# Editing a minibinder against a HotDog domain

A tyrosine on one of the target's strands stood at the meeting point of a strand and a helix from the starting binder. The target was an acyl-CoA thioesterase-like N-terminal HotDog domain-containing protein from an unclassified Sphingopyxis, and the binder was an 85-residue miniprotein. All structures and binding outcomes here were computed, and none was measured.

Target sequence: MNKPFPTGDILAHSPFAAFLGVEMDESDGAHLYRLVERERLVGNVQLPALHGGAIAAFLELCCAAELARVAGLHTPPRPISINLQYIASAGPVPTFSKPQVRRIGRRVAVVHGEAWQLGPDKPICAAQCEFRI

Starting binder: QDYDTLTPVVKVGDDTRTVRAQVPKELDKDLEEILKSIPKAALMTAFNLYDLINKPATLTSSVNGKIVDSKKVVIDDNFEVIELN

The two are predicted to dock like this:
Amino acid sequence: MNKPFPTGDILAHSPFAAFLGVEMDESDGAHLYRLVERERLVGNVQLPALHGGAIAAFLELCCAAELARVAGLHTPPRPISINLQYIASAGPVPTFSKPQVRRIGRRVAVVHGEAWQLGPDKPICAAQCEFRI
Amino acid sequence: QDYDTLTPVVKVGDDTRTVRAQVPKELDKDLEEILKSIPKAALMTAFNLYDLINKPATLTSSVNGKIVDSKKVVIDDNFEVIELN
């Protein structure tokens, strides 16, 4: 689906973001992204297998959403690459990120995101994403 | 620190997307299933997922520079990866 969306509203127009449980809190002009914890899926053995992949998807989605907001994009930016560094195990609690757009070039943008559960000084995963714009 | 490096490559038509993930060895027991899930996440998020729904894709997974799996897949409307043969 490549329909235009209001500036900065990529998450509301992404069924995958809804499936994964990604939200954004813009209180006080802050833009904090949150991956809603999925402990309510009782007995699902595949939840541990998806946690690392879910964190990667979370970081890419929130990096794309933050880029779209900062750059005023009306379509999702296309991912070119993602470099991930896993740092620590993720617990069954909410995960957060405040991505930072590092560079907006003519055709490529670079966004950095770190995921944490216990505060931004204790990241569990870091990602550098490149998008075509 | 010792890492395992996973480099899945997703191809749909002429479009290619790469992922590089470094997972520390001390996390292997906690993240073994995560290492298996990263190629699936790359399919689900890469290229604006809707461009991949019901379209054939090639997923090639490499661990530490060596190809360990290559398969043709699709993603269905339930965000599940279905292998093609």

That tyrosine was Y86. The binder's second strand paired backbone to backbone with the target strand running from I80 to Y86, while its first helix lay across target F16, G53, A57 and E60. Each candidate applied several edits to the best design so far, called the baseline, so explanations for individual edits are inferences.

## 1. Candidate P24K/F47L/L49F/F79V

P24K/F47L/L49F/F79V scored below the starting design. Binder F49 reached target I10 and the prolines around P79, and K24 added a backbone hydrogen bond to target Y86. But valine at 79, on the binder's fifth strand, gave up the phenylalanine's packing against target P15, F16 and F19, a hydrophobic contact that may have outweighed those gains.

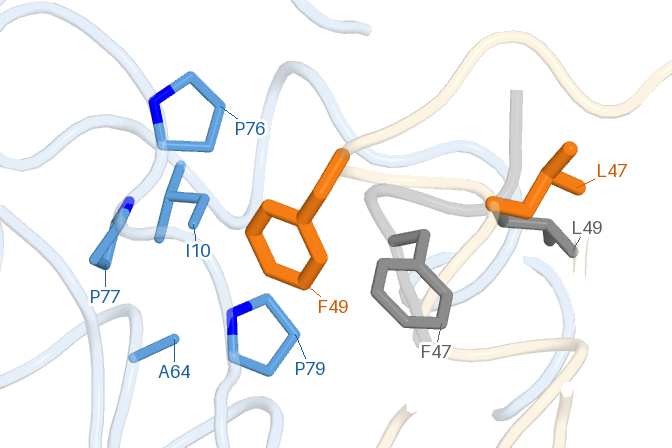
Binder edits L49F and F47L near target I10, P76, P77 and P79, with the old binder laid onto the new pose, old side chains gray, new ones orange and target residues blue. Only one of the repeated predictions is pictured each time, with dashes for its possible hydrogen bonds; the description keeps to bonds found in a majority of the models.

## 2. Candidate A41F/Y50L/I53V

With A41F/Y50L/I53V, computed binding went up, giving a new baseline. On the binder helix, A41 had touched only target G53, whereas F41 also reached L20, H51, A54 and A57. Glycine and alanine leave room on a helix surface, and the ring plausibly filled it. Binder L50 also traded the tyrosine's contact with target M1 for R78 and P79.

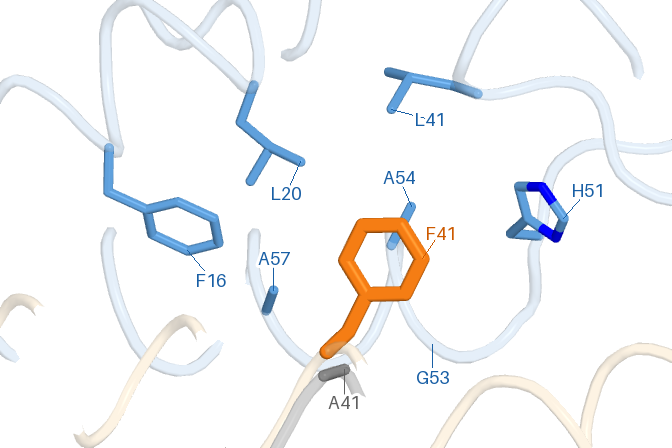
Binder A41F among target L20, H51, G53, A54 and A57.

## 3. Candidate D30Q/E33I/F41L

Predicted binding was weaker for D30Q/E33I/F41L. Of the target residues under the ring, the smaller leucine reached only G53. Binder I33 also lost the glutamate's hydrogen bonds to target H51 and G52, and a new bond from Q30 to target N44 apparently did not compensate.

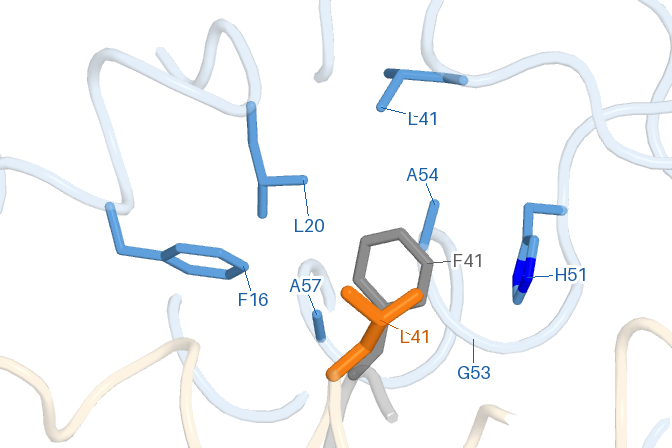
Binder F41L near target L20, H51, G53 and A57.

## 4. Candidate R20F/L27F/S37L/F41M

R20F/L27F/S37L/F41M scored below the baseline. Binder M41 covered only target G53 and A54, and L37 lacked the hydroxyl that had bonded to G53's backbone. The phenylalanines at 20 and 27 merely kept existing contacts, which suggests the cost lay in the helix.

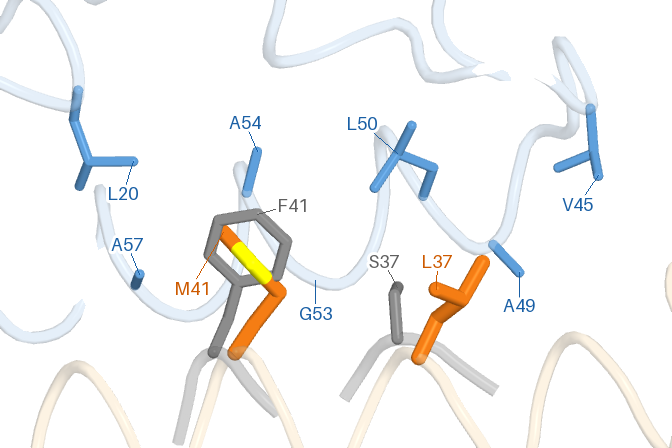
Binder F41M and S37L near target L50, G53 and A54.

## 5. Candidate T18Q/D30M/F41Q/T45D

Computed binding fell sharply with T18Q/D30M/F41Q/T45D. Binder Q41 put a polar amide on a largely nonpolar patch, retaining just target G53 and A57. One turn along, D45 lost the threonine's contact with target F16 and placed a negative charge beside E60, probably adding repulsion to poorer packing.

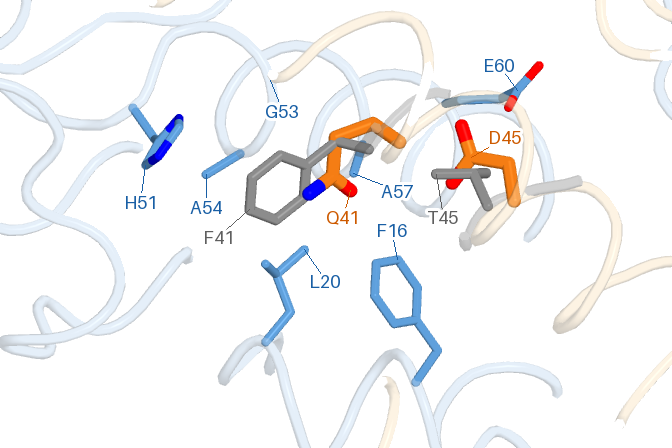
Binder F41Q and T45D near target F16, G53, A57 and E60.

## 6. Candidate T18R/R20Q/L31T/I38F

T18R/R20Q/L31T/I38F weakened predicted binding. Binder R18 lost the backbone pairing with target I80, and Q20 no longer lay against N83. In the helix, F38 contacted target L84 where isoleucine had met Y86. Both strand and helix may have fitted less snugly.

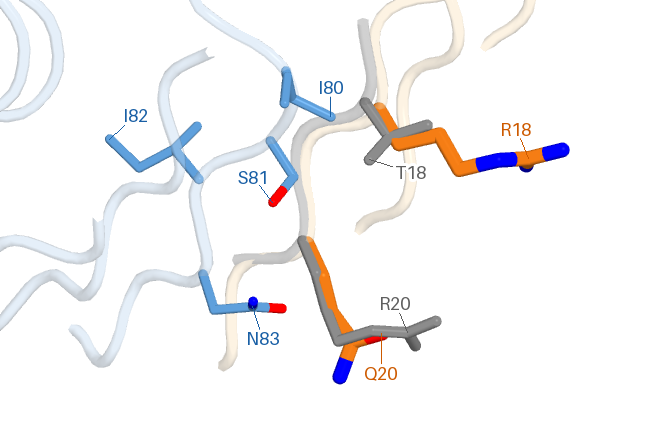
Binder R20Q and T18R along target I80 to N83.

## 7. Candidate D15Y/S37D/N48D/K66E

D15Y/S37D/N48D/K66E scored above the baseline and replaced it. Binder Y15 exchanged a salt bridge with target R78 for a hydrogen bond to P79's backbone. D48 kept the asparagine's bonds to target S14 and the F16 backbone while packing closer to S14; a carboxylate suits backbone amides near the start of a helix. D37 only grazed the target in this model and E66 made no contact, so the source of the gain was uncertain.

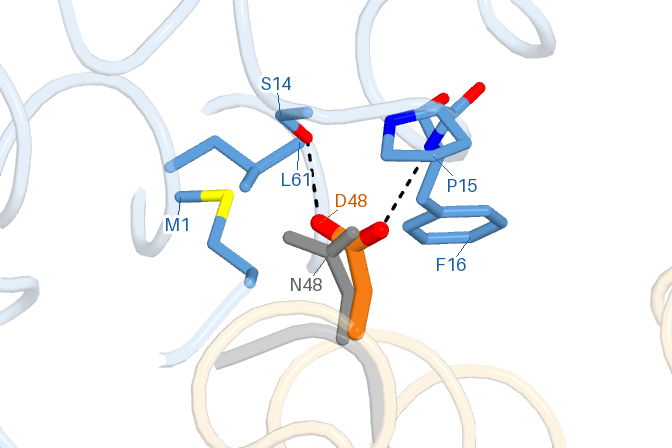
Binder N48D beside target S14, P15 and F16.

## 8. Candidate L27P/E33V/L50W/F79Y

For L27P/E33V/L50W/F79Y, computed binding went down. Binder P27 lost the leucine's contact with target A88 and S89. W50 reached target N2 and P77 but left P79, while Y79 bonded to the F16 backbone but left P15. The new polar contacts seemed a poor exchange for the lost packing.

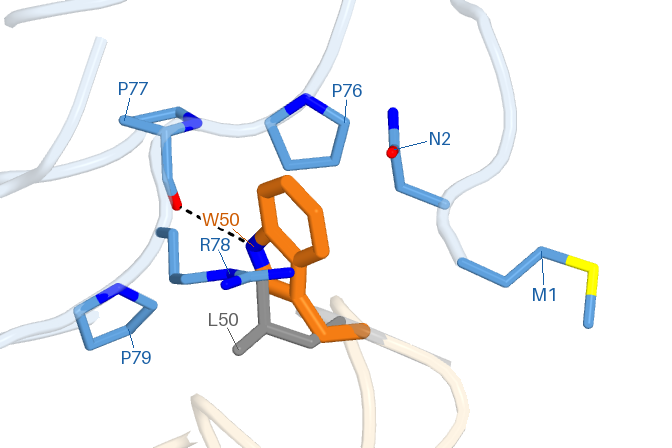
Binder L50W near target N2, P77, R78 and P79.

## 9. Candidate R20I/K40L/F41M/A46D

R20I/K40L/F41M/A46D scored far below the baseline. Binder M41 lacked the ring's reach to target F16 and L20. D46 settled against target P79, bringing an acid into the neighborhood of E60. Binder T18 also lost its backbone bonds to target I80 and I82, so frayed strand pairing may have deepened the drop.

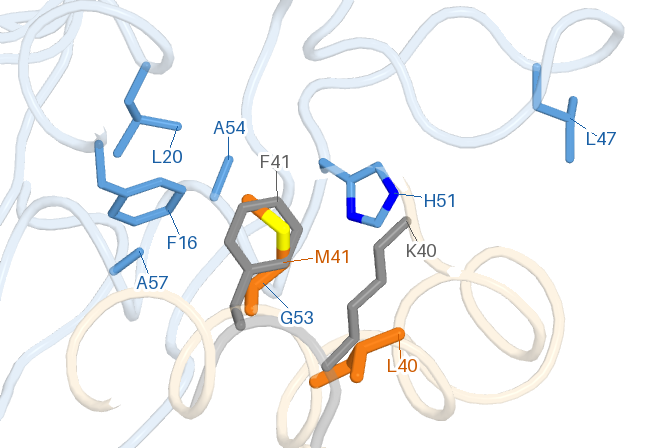
Binder F41M and K40L near target F16, L20, G53 and A57.

## 10. Candidate E33H/K40Y/L49V

Predicted binding came out weaker with E33H/K40Y/L49V. Binder L49 had rested among target I10, L61, P76 and P79; valine, apparently too short for this hydrophobic cluster, only brushed R78. H33 gained a hydrogen bond to target G43, while Y40 found little to hold.

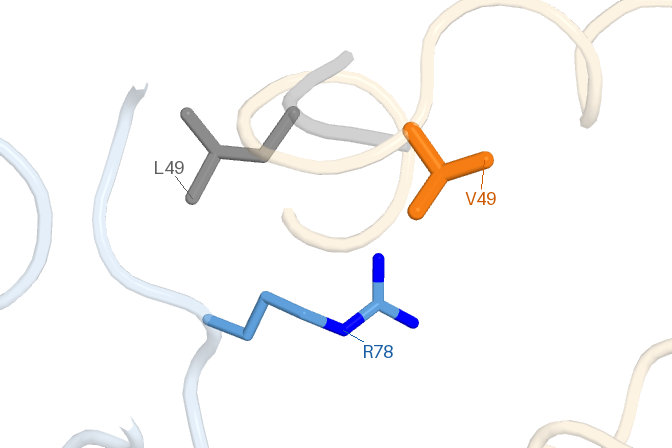
Binder L49V near target R78, with the old binder laid onto the new pose.

## 11. Candidate V19I/R20M/P24F/F41W

V19I/R20M/P24F/F41W sent computed binding steeply down. Binder W41 reached target F19 and L41 but lost F16 and A57, suggesting that the larger ring sat differently on the patch. F24 swapped proline's packing on target Y86 for a backbone bond, and the edits at 19 and 20 preserved their contacts.

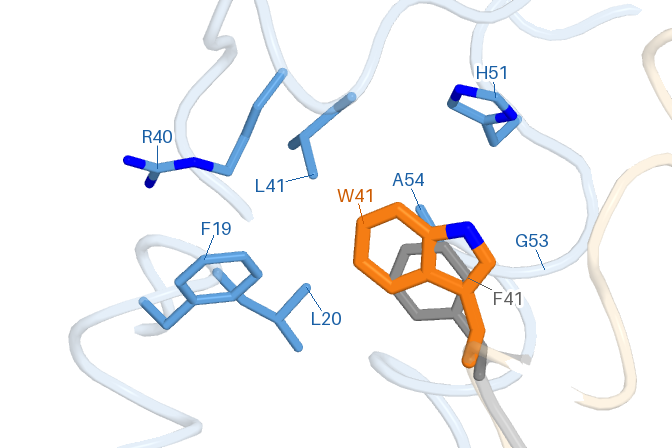
Binder F41W among target F19, L20, L41, H51 and G53.

## 12. Candidate R17G/E26D/M44K/A46K

Predicted binding was stronger with R17G/E26D/M44K/A46K, which became the baseline. Glycine at 17 removed the binder strand's salt bridge to target E60, but K46 supplied one from the helix and also lay against P79. Lysine plausibly suited both neighbors, with its charged tip for the acid and its carbon chain for the proline. Binder K44 kept methionine's contact with target F16.

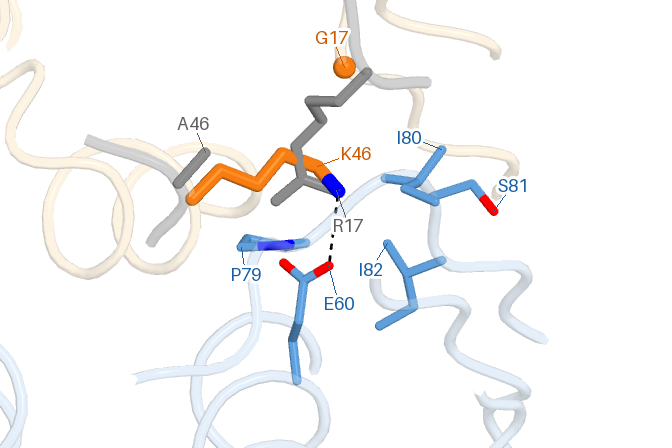
Binder A46K and R17G near target E60, P79 and I80.

## 13. Candidate R20N/D28V/T60I

R20N/D28V/T60I scored below the baseline. Binder N20 kept the arginine's backbone pairing and contact with target N83, and neither other position touched the target steadily. Binder D37 lost a bond to target G53, but the edited residues' own contacts did not explain the decline.

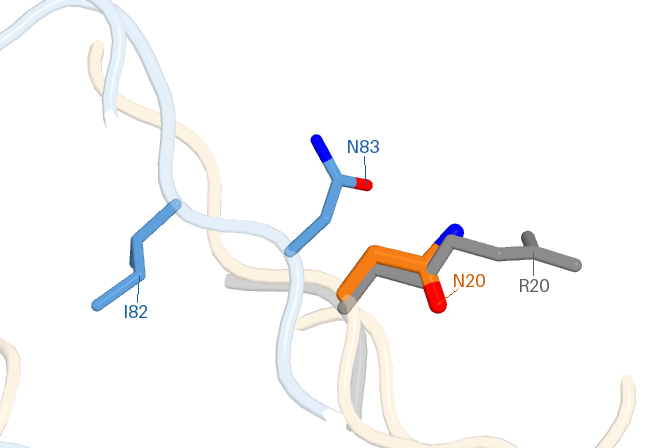
Binder R20N beside target I82 and N83.

## 14. Candidate D37S/K46R/D77K

Computed binding dropped with D37S/K46R/D77K. In the baseline, binder D37 now hydrogen-bonded to target H51 and the backbones of G52 and G53; serine kept only the G53 bond, although binder E33 picked up the others. R46 preserved the salt bridge to target E60, and K77 made no contact, leaving the loss of the aspartate a plausible but unproven cause.

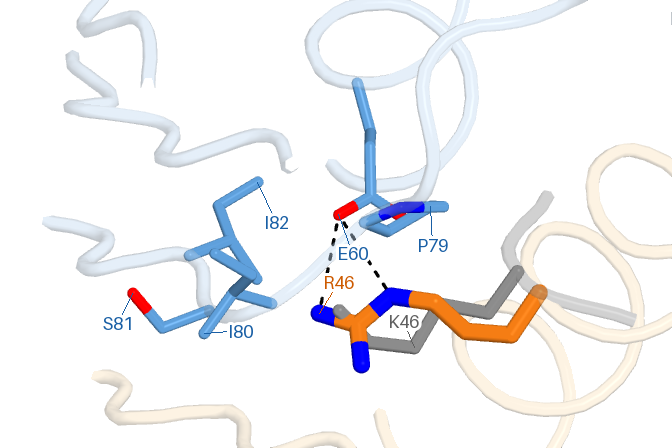
Binder K46R near target E60 and P79.

## 15. Candidate R20V/E33P/F41Y/L49M

R20V/E33P/F41Y/L49M gave weaker predicted binding. Binder Y41 lost target F16, L41 and A57, perhaps because the added hydroxyl shifted the ring, and M49 traded target P76 for A64 and P77. Proline at 33 may also have disturbed the binder helix, where D37 lost its bonds to target G52 and G53.

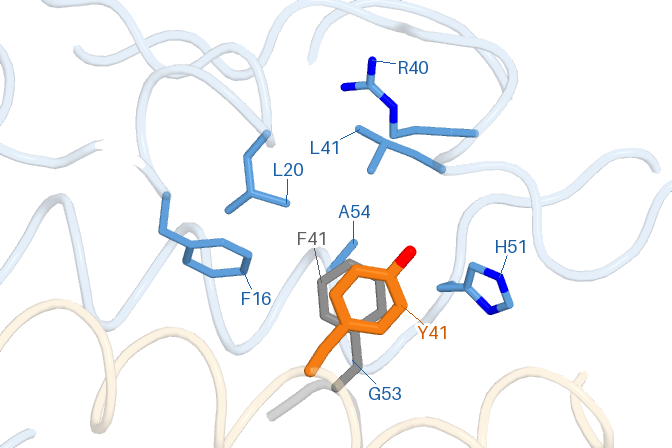
Binder F41Y near target L20, H51, G53 and A54.

## 16. Candidate T18I/R20N/I34F/F47L

T18I/R20N/I34F/F47L raised computed binding and was carried forward. Binder F34 packed against target G52 and Y86, where the baseline's isoleucine had no steady contact. I18 preserved the strand pairing, and N20 this time hydrogen-bonded to target N83. Since R20N and F47L had each appeared in a lower-scoring candidate, the new aromatic contact was an appealing explanation, though it was never isolated.

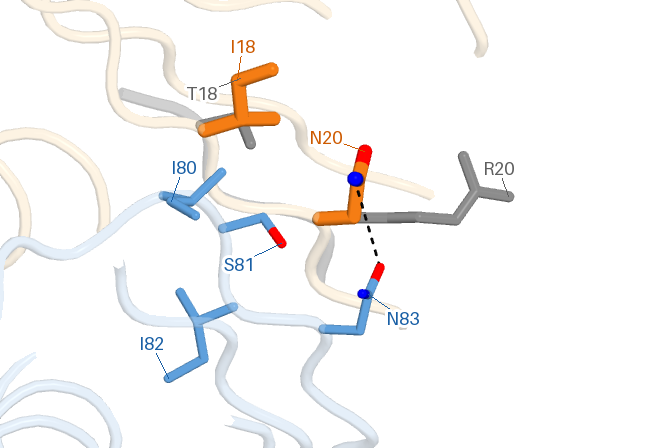
Binder R20N and T18I along target I80 to N83.

## 17. Candidate G17A/I18V/Q22M/D51P

G17A/I18V/Q22M/D51P scored below the baseline. The strand pairing survived, but binder M22 lost the glutamine's contact with target Q85, and P51, in a loop, lost the aspartate's contact with target N2. Binder D37 also released target G52 and G53. Several small losses may have added up.

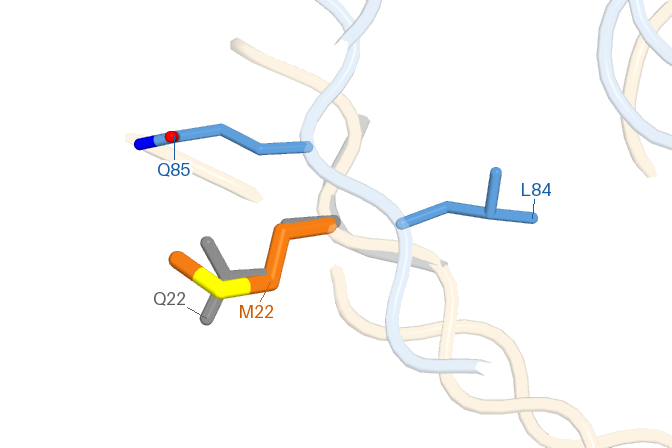
Binder Q22M beside target L84 and Q85.

## 18. Candidate T16V/L27I/K29Y/K46L

With T16V/L27I/K29Y/K46L, predicted binding was weaker. Binder L46 packed on target P79 and I82 but had no charge to offer E60, a likely cost. In the binder loop, Y29 lost the lysine's contacts with target L47 and L50, and I27 slipped off A88.

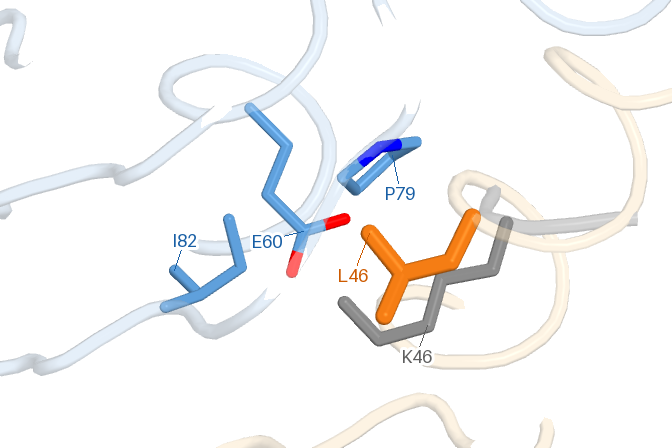
Binder K46L near target E60, P79 and I82.

## 19. Candidate N20Q/Q22E/D28F/I38R

Computed binding went far down for N20Q/Q22E/D28F/I38R. Binder R38 put a charge where isoleucine had packed on target Y86, and that contact vanished, as did neighboring D37's bonds to target H51, G52 and G53. This part of the helix was probably unseated. Q20 also lost the hydrogen bond to target N83, and F28 left target L47.

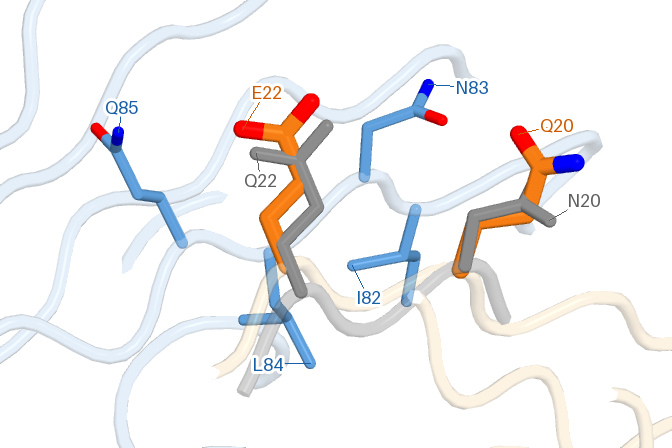
Binder Q22E and N20Q along target I82 to Q85.

## What the target wanted

Candidate 16 was the best design overall, carrying the edits from candidates 2, 7, 12 and 16. It scored far above the start, with a confidently predicted interface.

Final binder: QDYDTLTPVVKVGDYTGIVNAQVPKDLDKDLEEFLKDIPKFALKTKLDLLDLVNKPATLTSSVNGEIVDSKKVVIDDNFEVIELN

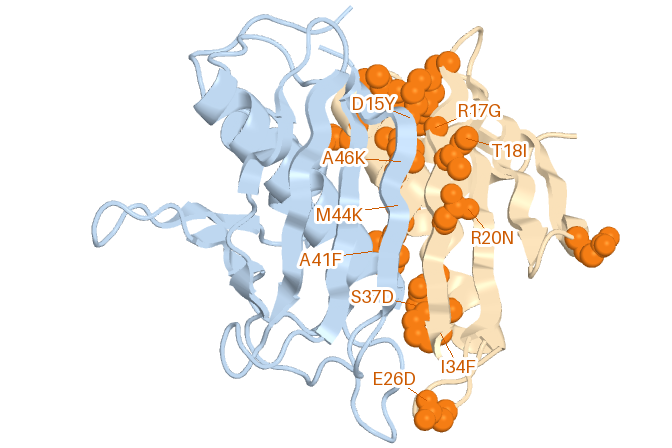
The final complex, with the target pale blue, the binder pale orange and side chains that differ from the start as orange spheres.

The predictions favored a binder strand, residues 18 to 22, paired with target I80, I82, L84 and Y86. On the binder helix they favored phenylalanine at 41 over target G53, A54 and A57; every candidate with a smaller, larger or more polar residue there scored lower, though always alongside other edits. Hydrophobic side chains completed the interface: binder F34 and I38 on target Y86, L49 among I10, L61 and P79, L50 on P79, and F79 on P15, F16 and F19.

Among polar contacts, the predictions favored a lysine at binder position 46 to pair with target E60, an aspartate at 37 for target H51 and the G52 and G53 backbone, and another at 48 for target S14 and F16. They argued against acids at binder positions 45 and 46 near target E60, a charge at 38, and shorter side chains at 49 or 79.